Mutational trials of a nanobody against a DUF3572 domain-containing protein

The target is a DUF3572 domain-containing protein from Erythrobacteraceae.

Target sequence: MGDKYSYEKAFTIPQPPDSRFEDNSLSAQTLALAAIGWLVGDAERAERYMAMTGLDPDALRNGLADDAVLASILEFLTNYEPDLIKAAEALATTPEEIVAAHQELAQ

Starting nanobody (VHH), numbered sequentially rather than by an antibody scheme: EVQLVESGGGLVQPGRSLTLSCAASGFTVGINIMGWYRQAPGKQRELVAAILGDGRGAADSVKGRFTISRDNAKNSIYLQMNSLRPEDTALYYCAALVRRGVIRAYWGQGTQVTVSS

Structure prediction before any mutation:
Amino acid sequence: MGDKYSYEKAFTIPQPPDSRFEDNSLSAQTLALAAIGWLVGDAERAERYMAMTGLDPDALRNGLADDAVLASILEFLTNYEPDLIKAAEALATTPEEIVAAHQELAQ
Amino acid sequence: EVQLVESGGGLVQPGRSLTLSCAASGFTVGINIMGWYRQAPGKQRELVAAILGDGRGAADSVKGRFTISRDNAKNSIYLQMNSLRPEDTALYYCAALVRRGVIRAYWGQGTQVTVSS
Repeated sequence: MGDKYSYEKAFTIPQPPDSRFEDNSLSAQTLALAAIGWLVGDAERAERYMAMTGLDPDALRNGLADDAVLASILEFLTNYEPDLIKAAEALATTPEEIVAAHQELAQ
Repeated sequence: EVQLVESGGGLVQPGRSLTLSCAASGFTVGINIMGWYRQAPGKQRELVAAILGDGRGAADSVKGRFTISRDNAKNSIYLQMNSLRPEDTALYYCAALVRRGVIRAYWGQGTQVTVSS
């Protein structure tokens, strides 16, 4: 009887734990925070982000741990594929993980 | 090699204060995003406060009570925790987002904070 109904899906535990994996895994908050760090290193991109979201520099600067601010950076990336691809490369992740992180934070 | 070493945790009574410290080596704290996270038993690790350059913030759950700061000369960051509550009980981690080719997250081992009568 090997009822495979079981799961390759979200509920099944899949992979063996790896201690290095925990050291390098990024939660949605951490991924968004890393994306802020990447984004502010490029003035043109930062200006487009602020124009799109309506946030001013003080709101970004003081909201580094605010889930709404963190979600907005991920939203910006998901709405412009060239930046999404570049961010995924810089963060050693995939566009799909960035999109999933946005969905997680955008409650 | 990047290393982060937290200290300053302990058992404290509700309403009291603690200061956590994180000494960093292998990178310069002033130019990288750093943060404090916490993980209570049975819960996911959550961001508590973050700092980058002269910008910083704290999560809504601790805003007004917790403040992150940085001392570039000591290559360290701190978390001042005031008005502690039992729900602040957790293992607190220092984290740094450092570019080594790509941006990677590095974590300390954590320091336990327990708020109890």

All structures and effects on binding described here are predictions that only experiments could confirm.

Trial 1 makes V102T in CDR3, where the binder's Val102 rests against target Ala90 and Ala92. The variant ranks about level with the starting design, which remains the current lead. The pose shifts, but Thr102 meets the same alanines, probably because threonine closely resembles valine in shape.

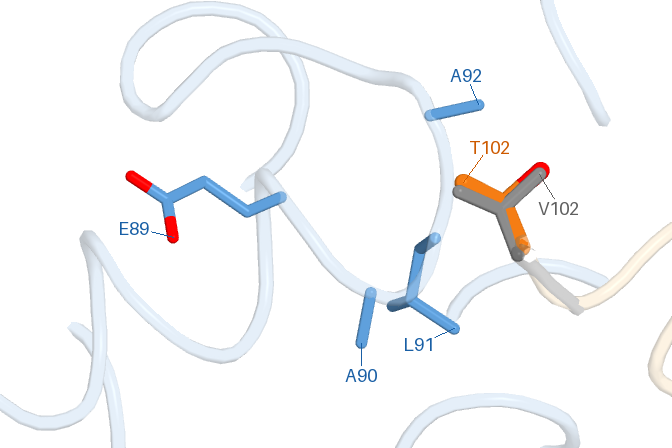
V102T beside target Ala90 and Ala92, with the old side chain in gray, the new one in orange and target residues in blue. Dashes in these pictures mark polar contacts in a single prediction; the text counts only contacts that most of the models share.

Trial 2 introduces A58Y at a CDR2 alanine that only grazes target Ala65. The ranking hardly moves, and the mutation is not kept. Tyr58 merely brushes target Ala65 and Asp66, so the ring seems to find little to pack against.

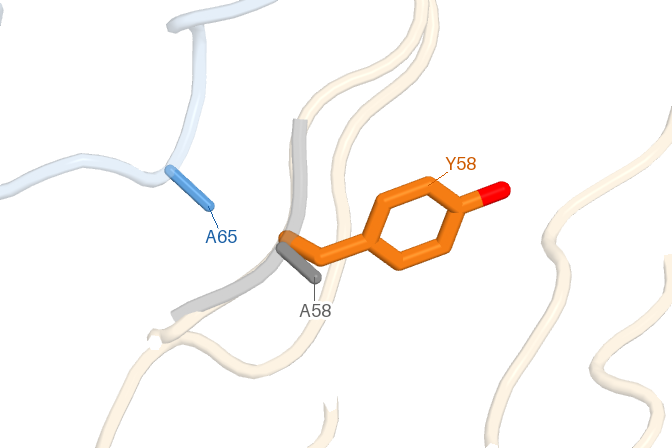
A58Y near target Ala65.

Trial 3 replaces two CDR2 glycines with G55A/G57T. Gly55 lightly touches target Arg61 and Leu64, while Gly57 skims target Asn62, Leu64 and Ala65. The pair ranks far lower and is dropped. No reliable pose emerges. Added bulk or reduced backbone freedom could be responsible, but the two mutations cannot be separated.

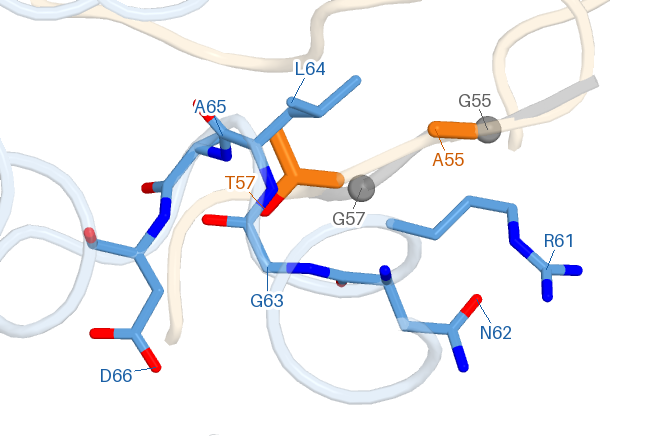
G55A/G57T laid onto the earlier design's pose, beside target Arg61 through Asp66.

Trial 4 tests L97D/V102M in CDR3, where Leu97 lies against target Leu33 and Ala34, and Val102 against target Ala90 and Ala92. This variant ranks far below the current lead and is discarded. It cannot be placed on the target with confidence. Burying a charged aspartate against a nonpolar helix face is a plausible cost, although Met102 may also contribute.

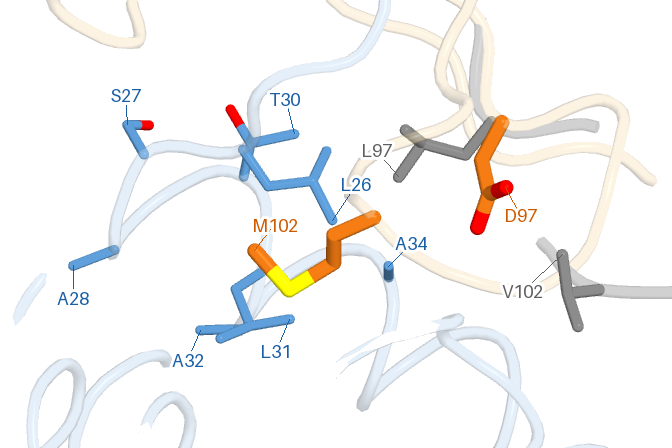
L97D/V102M laid onto the earlier design's pose, with target residues including Thr30, Leu31 and Ala34.

Trial 5 makes G55D alone, at the binder glycine that skirts target Arg61 and Leu64. The design ranks much lower, so Gly55 stays. Despite the nearby arginine as a possible charge partner, no dependable pose results. The loop may need glycine's small size or its unusual backbone angles.

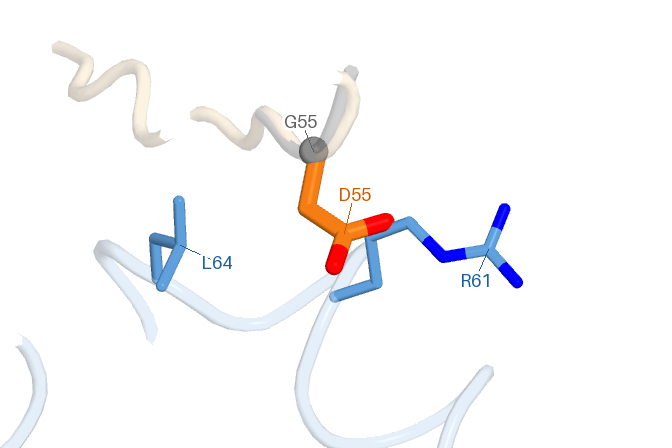
G55D laid onto the earlier design's pose, near target Arg61 and Leu64.

Trial 6 combines G57S/I103V. The binder's Gly57 has only glancing contact with target Asn62, Leu64 and Ala65, while Ile103 packs against target Trp38 and Leu91 and shares a backbone hydrogen bond with target Ala90. The combination ranks higher and becomes the current lead. Ser57 now sits against target Gly63 and Ala65 and hydrogen-bonds to the Ala65 backbone. Val103 contacts target Ala34 and Leu91 and keeps the Ala90 bond.

Elsewhere in the binder, Ile33 gains contact with target Leu64, and Leu52 with target Arg61 and Leu64. The binder's Ala50 loses contact with target Leu33, and its Arg56 loses a backbone bond to target Arg61. Closer seating of CDR2 may explain the gain, but neither mutation can be credited alone.

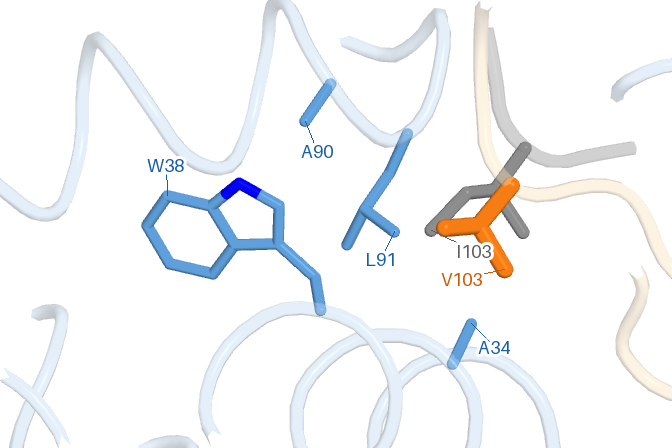
I103V among target Ala34, Trp38, Ala90 and Leu91.

Trial 7 makes L97I at the CDR3 leucine that covers target Leu33 and Ala34. It ranks higher and is carried forward with G57S/I103V as the current lead. Ile97 touches the same residues, so its partners do not explain the gain. Branching closer to the backbone may suit this helix surface better.

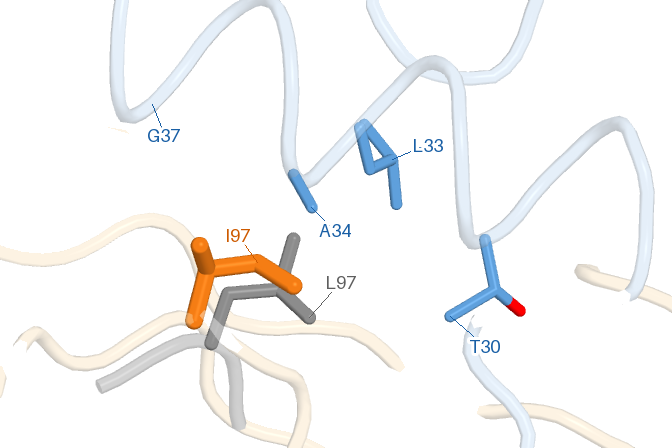
L97I facing target Thr30, Leu33, Ala34 and Gly37.

Trial 8 reverses a charge with R99E, at a CDR3 arginine with no persistent target contact. The ranking is essentially unchanged, and Arg99 is retained. Glu99 finds no lasting partner either, which probably explains why the charge matters so little.

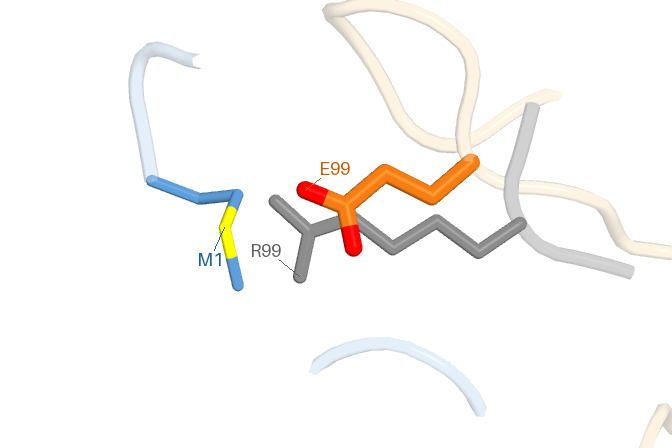
R99E shown with target Met1.

Trial 9 introduces I33M/I97V. The binder's Ile33, in CDR1, packs against target Leu33, Ile36 and Leu64, and its Ile97 against target Leu33 and Ala34. The result ranks far lower and is set aside. Both new side chains keep those partners, and binder Ser57 gains contact with target Asn62. However, binder Leu52 separates from target Arg61, and binder Val103 from target Trp38, which it reaches in the current lead. Reshaping the central nonpolar patch may loosen the surrounding packing, though either mutation could be the cause.

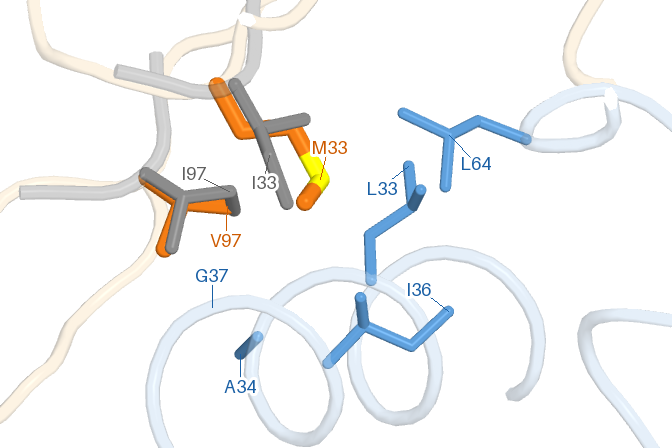
I33M/I97V against target Leu33, Ala34, Ile36 and Leu64.

Trial 10 tests R56L/I97L. In the current lead, the backbone of Arg56 hydrogen-bonds to target Asn62, and Ile97 meets target Leu33 and Ala34. The double mutant ranks much lower and is not adopted. In a shifted pose, Leu97 keeps the same partners, but Leu56 only grazes target Arg61 and Asn62. Binder Ser57 trades a hydrogen bond to the target Leu64 backbone for packing on that residue, and binder Val103 loses target Trp38. Undoing trial 7 probably accounts for some of the drop, while the share due to R56L is unknown.

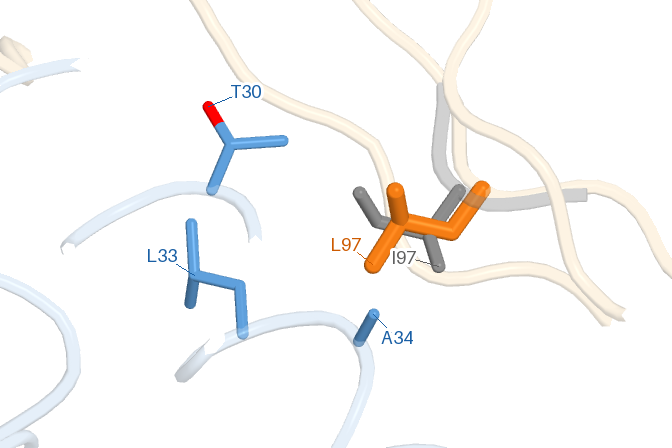
I97L near target Thr30, Leu33 and Ala34, with the old binder laid onto the new pose.

Trial 11 makes S57F/A105V. The binder's Ser57 nestles against target Gly63 and Ala65 and hydrogen-bonds to the backbone of target Leu64 and Ala65, while Ala105 in CDR3 just reaches target Asp23 and Thr30. The variant ranks far lower, leaving the current lead in place. Its pose is uncertain. Phenylalanine lacks serine's hydroxyl and may crowd the target loop, but an effect of Val105 cannot be excluded.

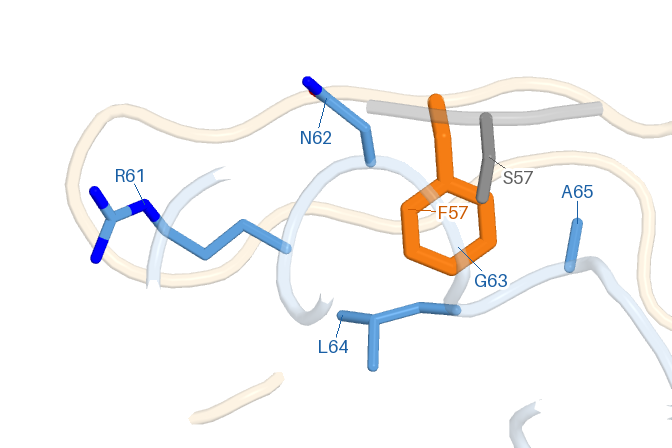
S57F beside target Arg61 through Ala65.

Trial 12 applies A58M to the binder alanine that lightly touches target Ala65. It ranks on a par with the current lead and is not retained. Met58 makes the same faint contact, suggesting a peripheral position. Neighbouring Ser57 adds packing on target Leu64 and a hydrogen bond to the target Asn62 backbone, without evident benefit.

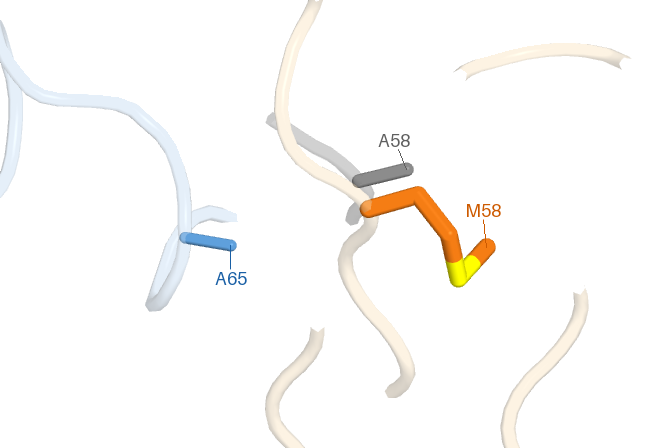
A58M near target Ala65.

Trial 13 makes R56W at the CDR2 arginine whose backbone bonds to target Asn62. The ranking holds steady, and the current lead stands. Trp56 preserves the bond, presumably because a main-chain interaction does not require the arginine side chain.

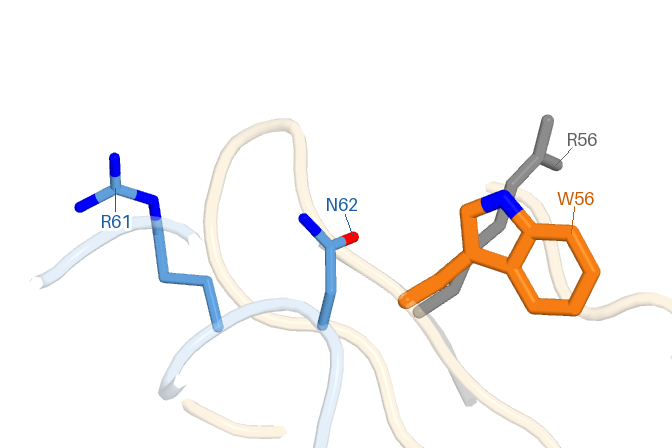
R56W beside target Arg61 and Asn62.

Trial 14 introduces S57I alone, replacing the binder serine that packs and hydrogen-bonds along target Gly63 to Ala65. The design ranks far lower and is rejected. No convincing pose is found. A branched, nonpolar side chain probably fits poorly so close to the target backbone and cannot hydrogen-bond to it.

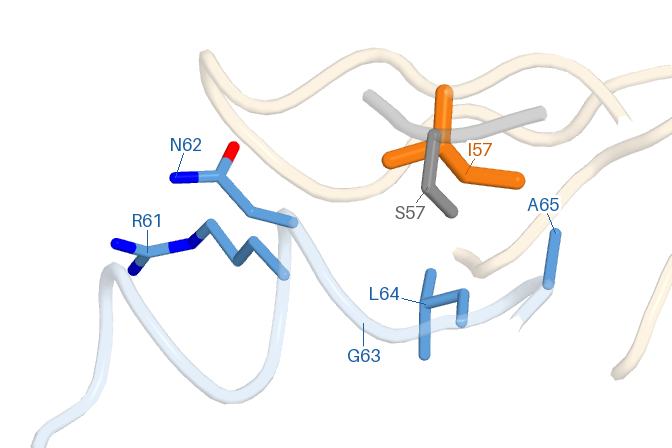
S57I beside target Arg61 through Ala65.

Trial 15 puts S57H at the same serine, which bonds to the backbone of target Leu64 and Ala65. This variant ranks lower, so Ser57 stays. His57 spreads over target Asn62, Gly63, Ala65 and Asp66 and bonds to the backbone of Ala65 and Asp66, but no longer Leu64. Its polarity may preserve a pose where isoleucine does not, yet the broader contact apparently fails to replace serine's close fit.

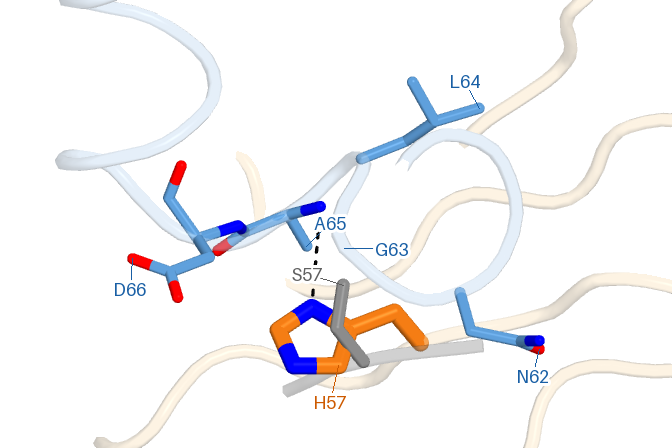
S57H beside target Asn62 through Asp66.

Trial 16 tests R56Y, again where the binder's main chain bonds to target Asn62. The variant ranks about the same as the current lead and is not kept. Tyr56 maintains that bond, as tryptophan does, suggesting that a positive charge is dispensable here.

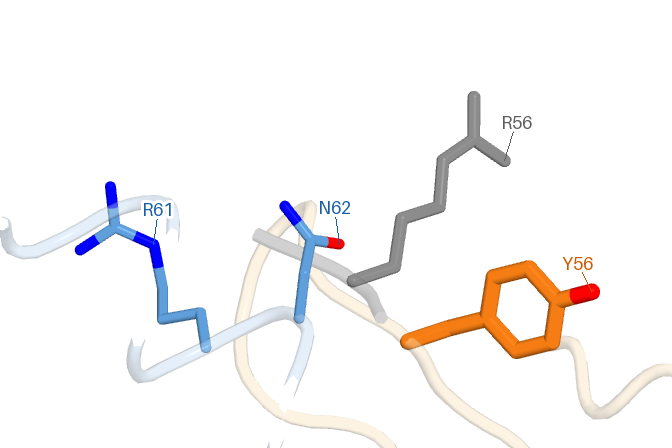
R56Y beside target Arg61 and Asn62.

The best design overall comes from trial 7 and carries G57S/L97I/I103V. It ranks far higher than the starting nanobody, and its interface is predicted with confidence.

Final sequence: EVQLVESGGGLVQPGRSLTLSCAASGFTVGINIMGWYRQAPGKQRELVAAILGDGRSAADSVKGRFTISRDNAKNSIYLQMNSLRPEDTALYYCAAIVRRGVVRAYWGQGTQVTVSS

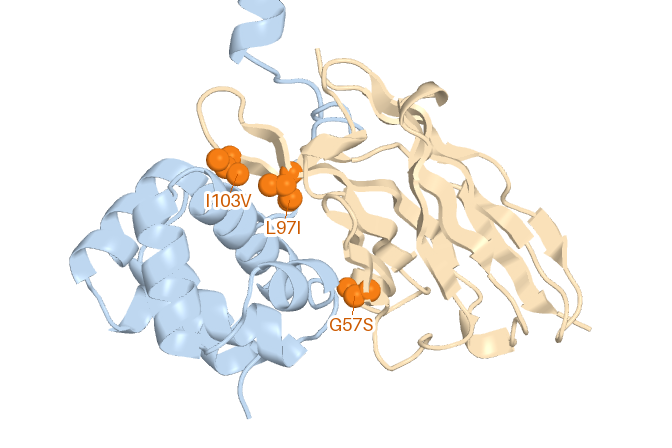
The whole final complex, with the target in pale blue, the binder in pale orange and the side chains changed by G57S/L97I/I103V as orange spheres.

Against this target, the predictions favor closely fitted nonpolar side chains over the helical surface. Binder Ile33 covers target Leu33, Ile36 and Leu64, and binder Ile97 is preferred to leucine on target Leu33 and Ala34. Further along CDR3, Val102 meets target Ala90 and Ala92, while Val103 packs against target Ala34, Trp38 and Leu91 and pairs with the Ala90 backbone. Positions left unmutated also contribute: framework Tyr37 and Leu47 hydrogen-bond to target Thr30 and Gln29, respectively, and Ala50 and Leu52 in CDR2 rest on target Leu64.

Along target Arg61 to Ala65, the predictions favor glycine at binder position 55, a small hydrogen-bonding serine at 57, and a residue at 56 that preserves the backbone bond to target Asn62, as arginine, tryptophan and tyrosine do. They show no gain from enlarging binder position 58, reversing the charge at 99 or placing threonine at 102. They argue against aspartate at 55 and isoleucine or histidine at 57. They also disfavor G55A/G57T, L97D/V102M, I33M/I97V, R56L/I97L and S57F/A105V as pairs, which suggests caution about crowding the target loop or disturbing the nonpolar core of the interface.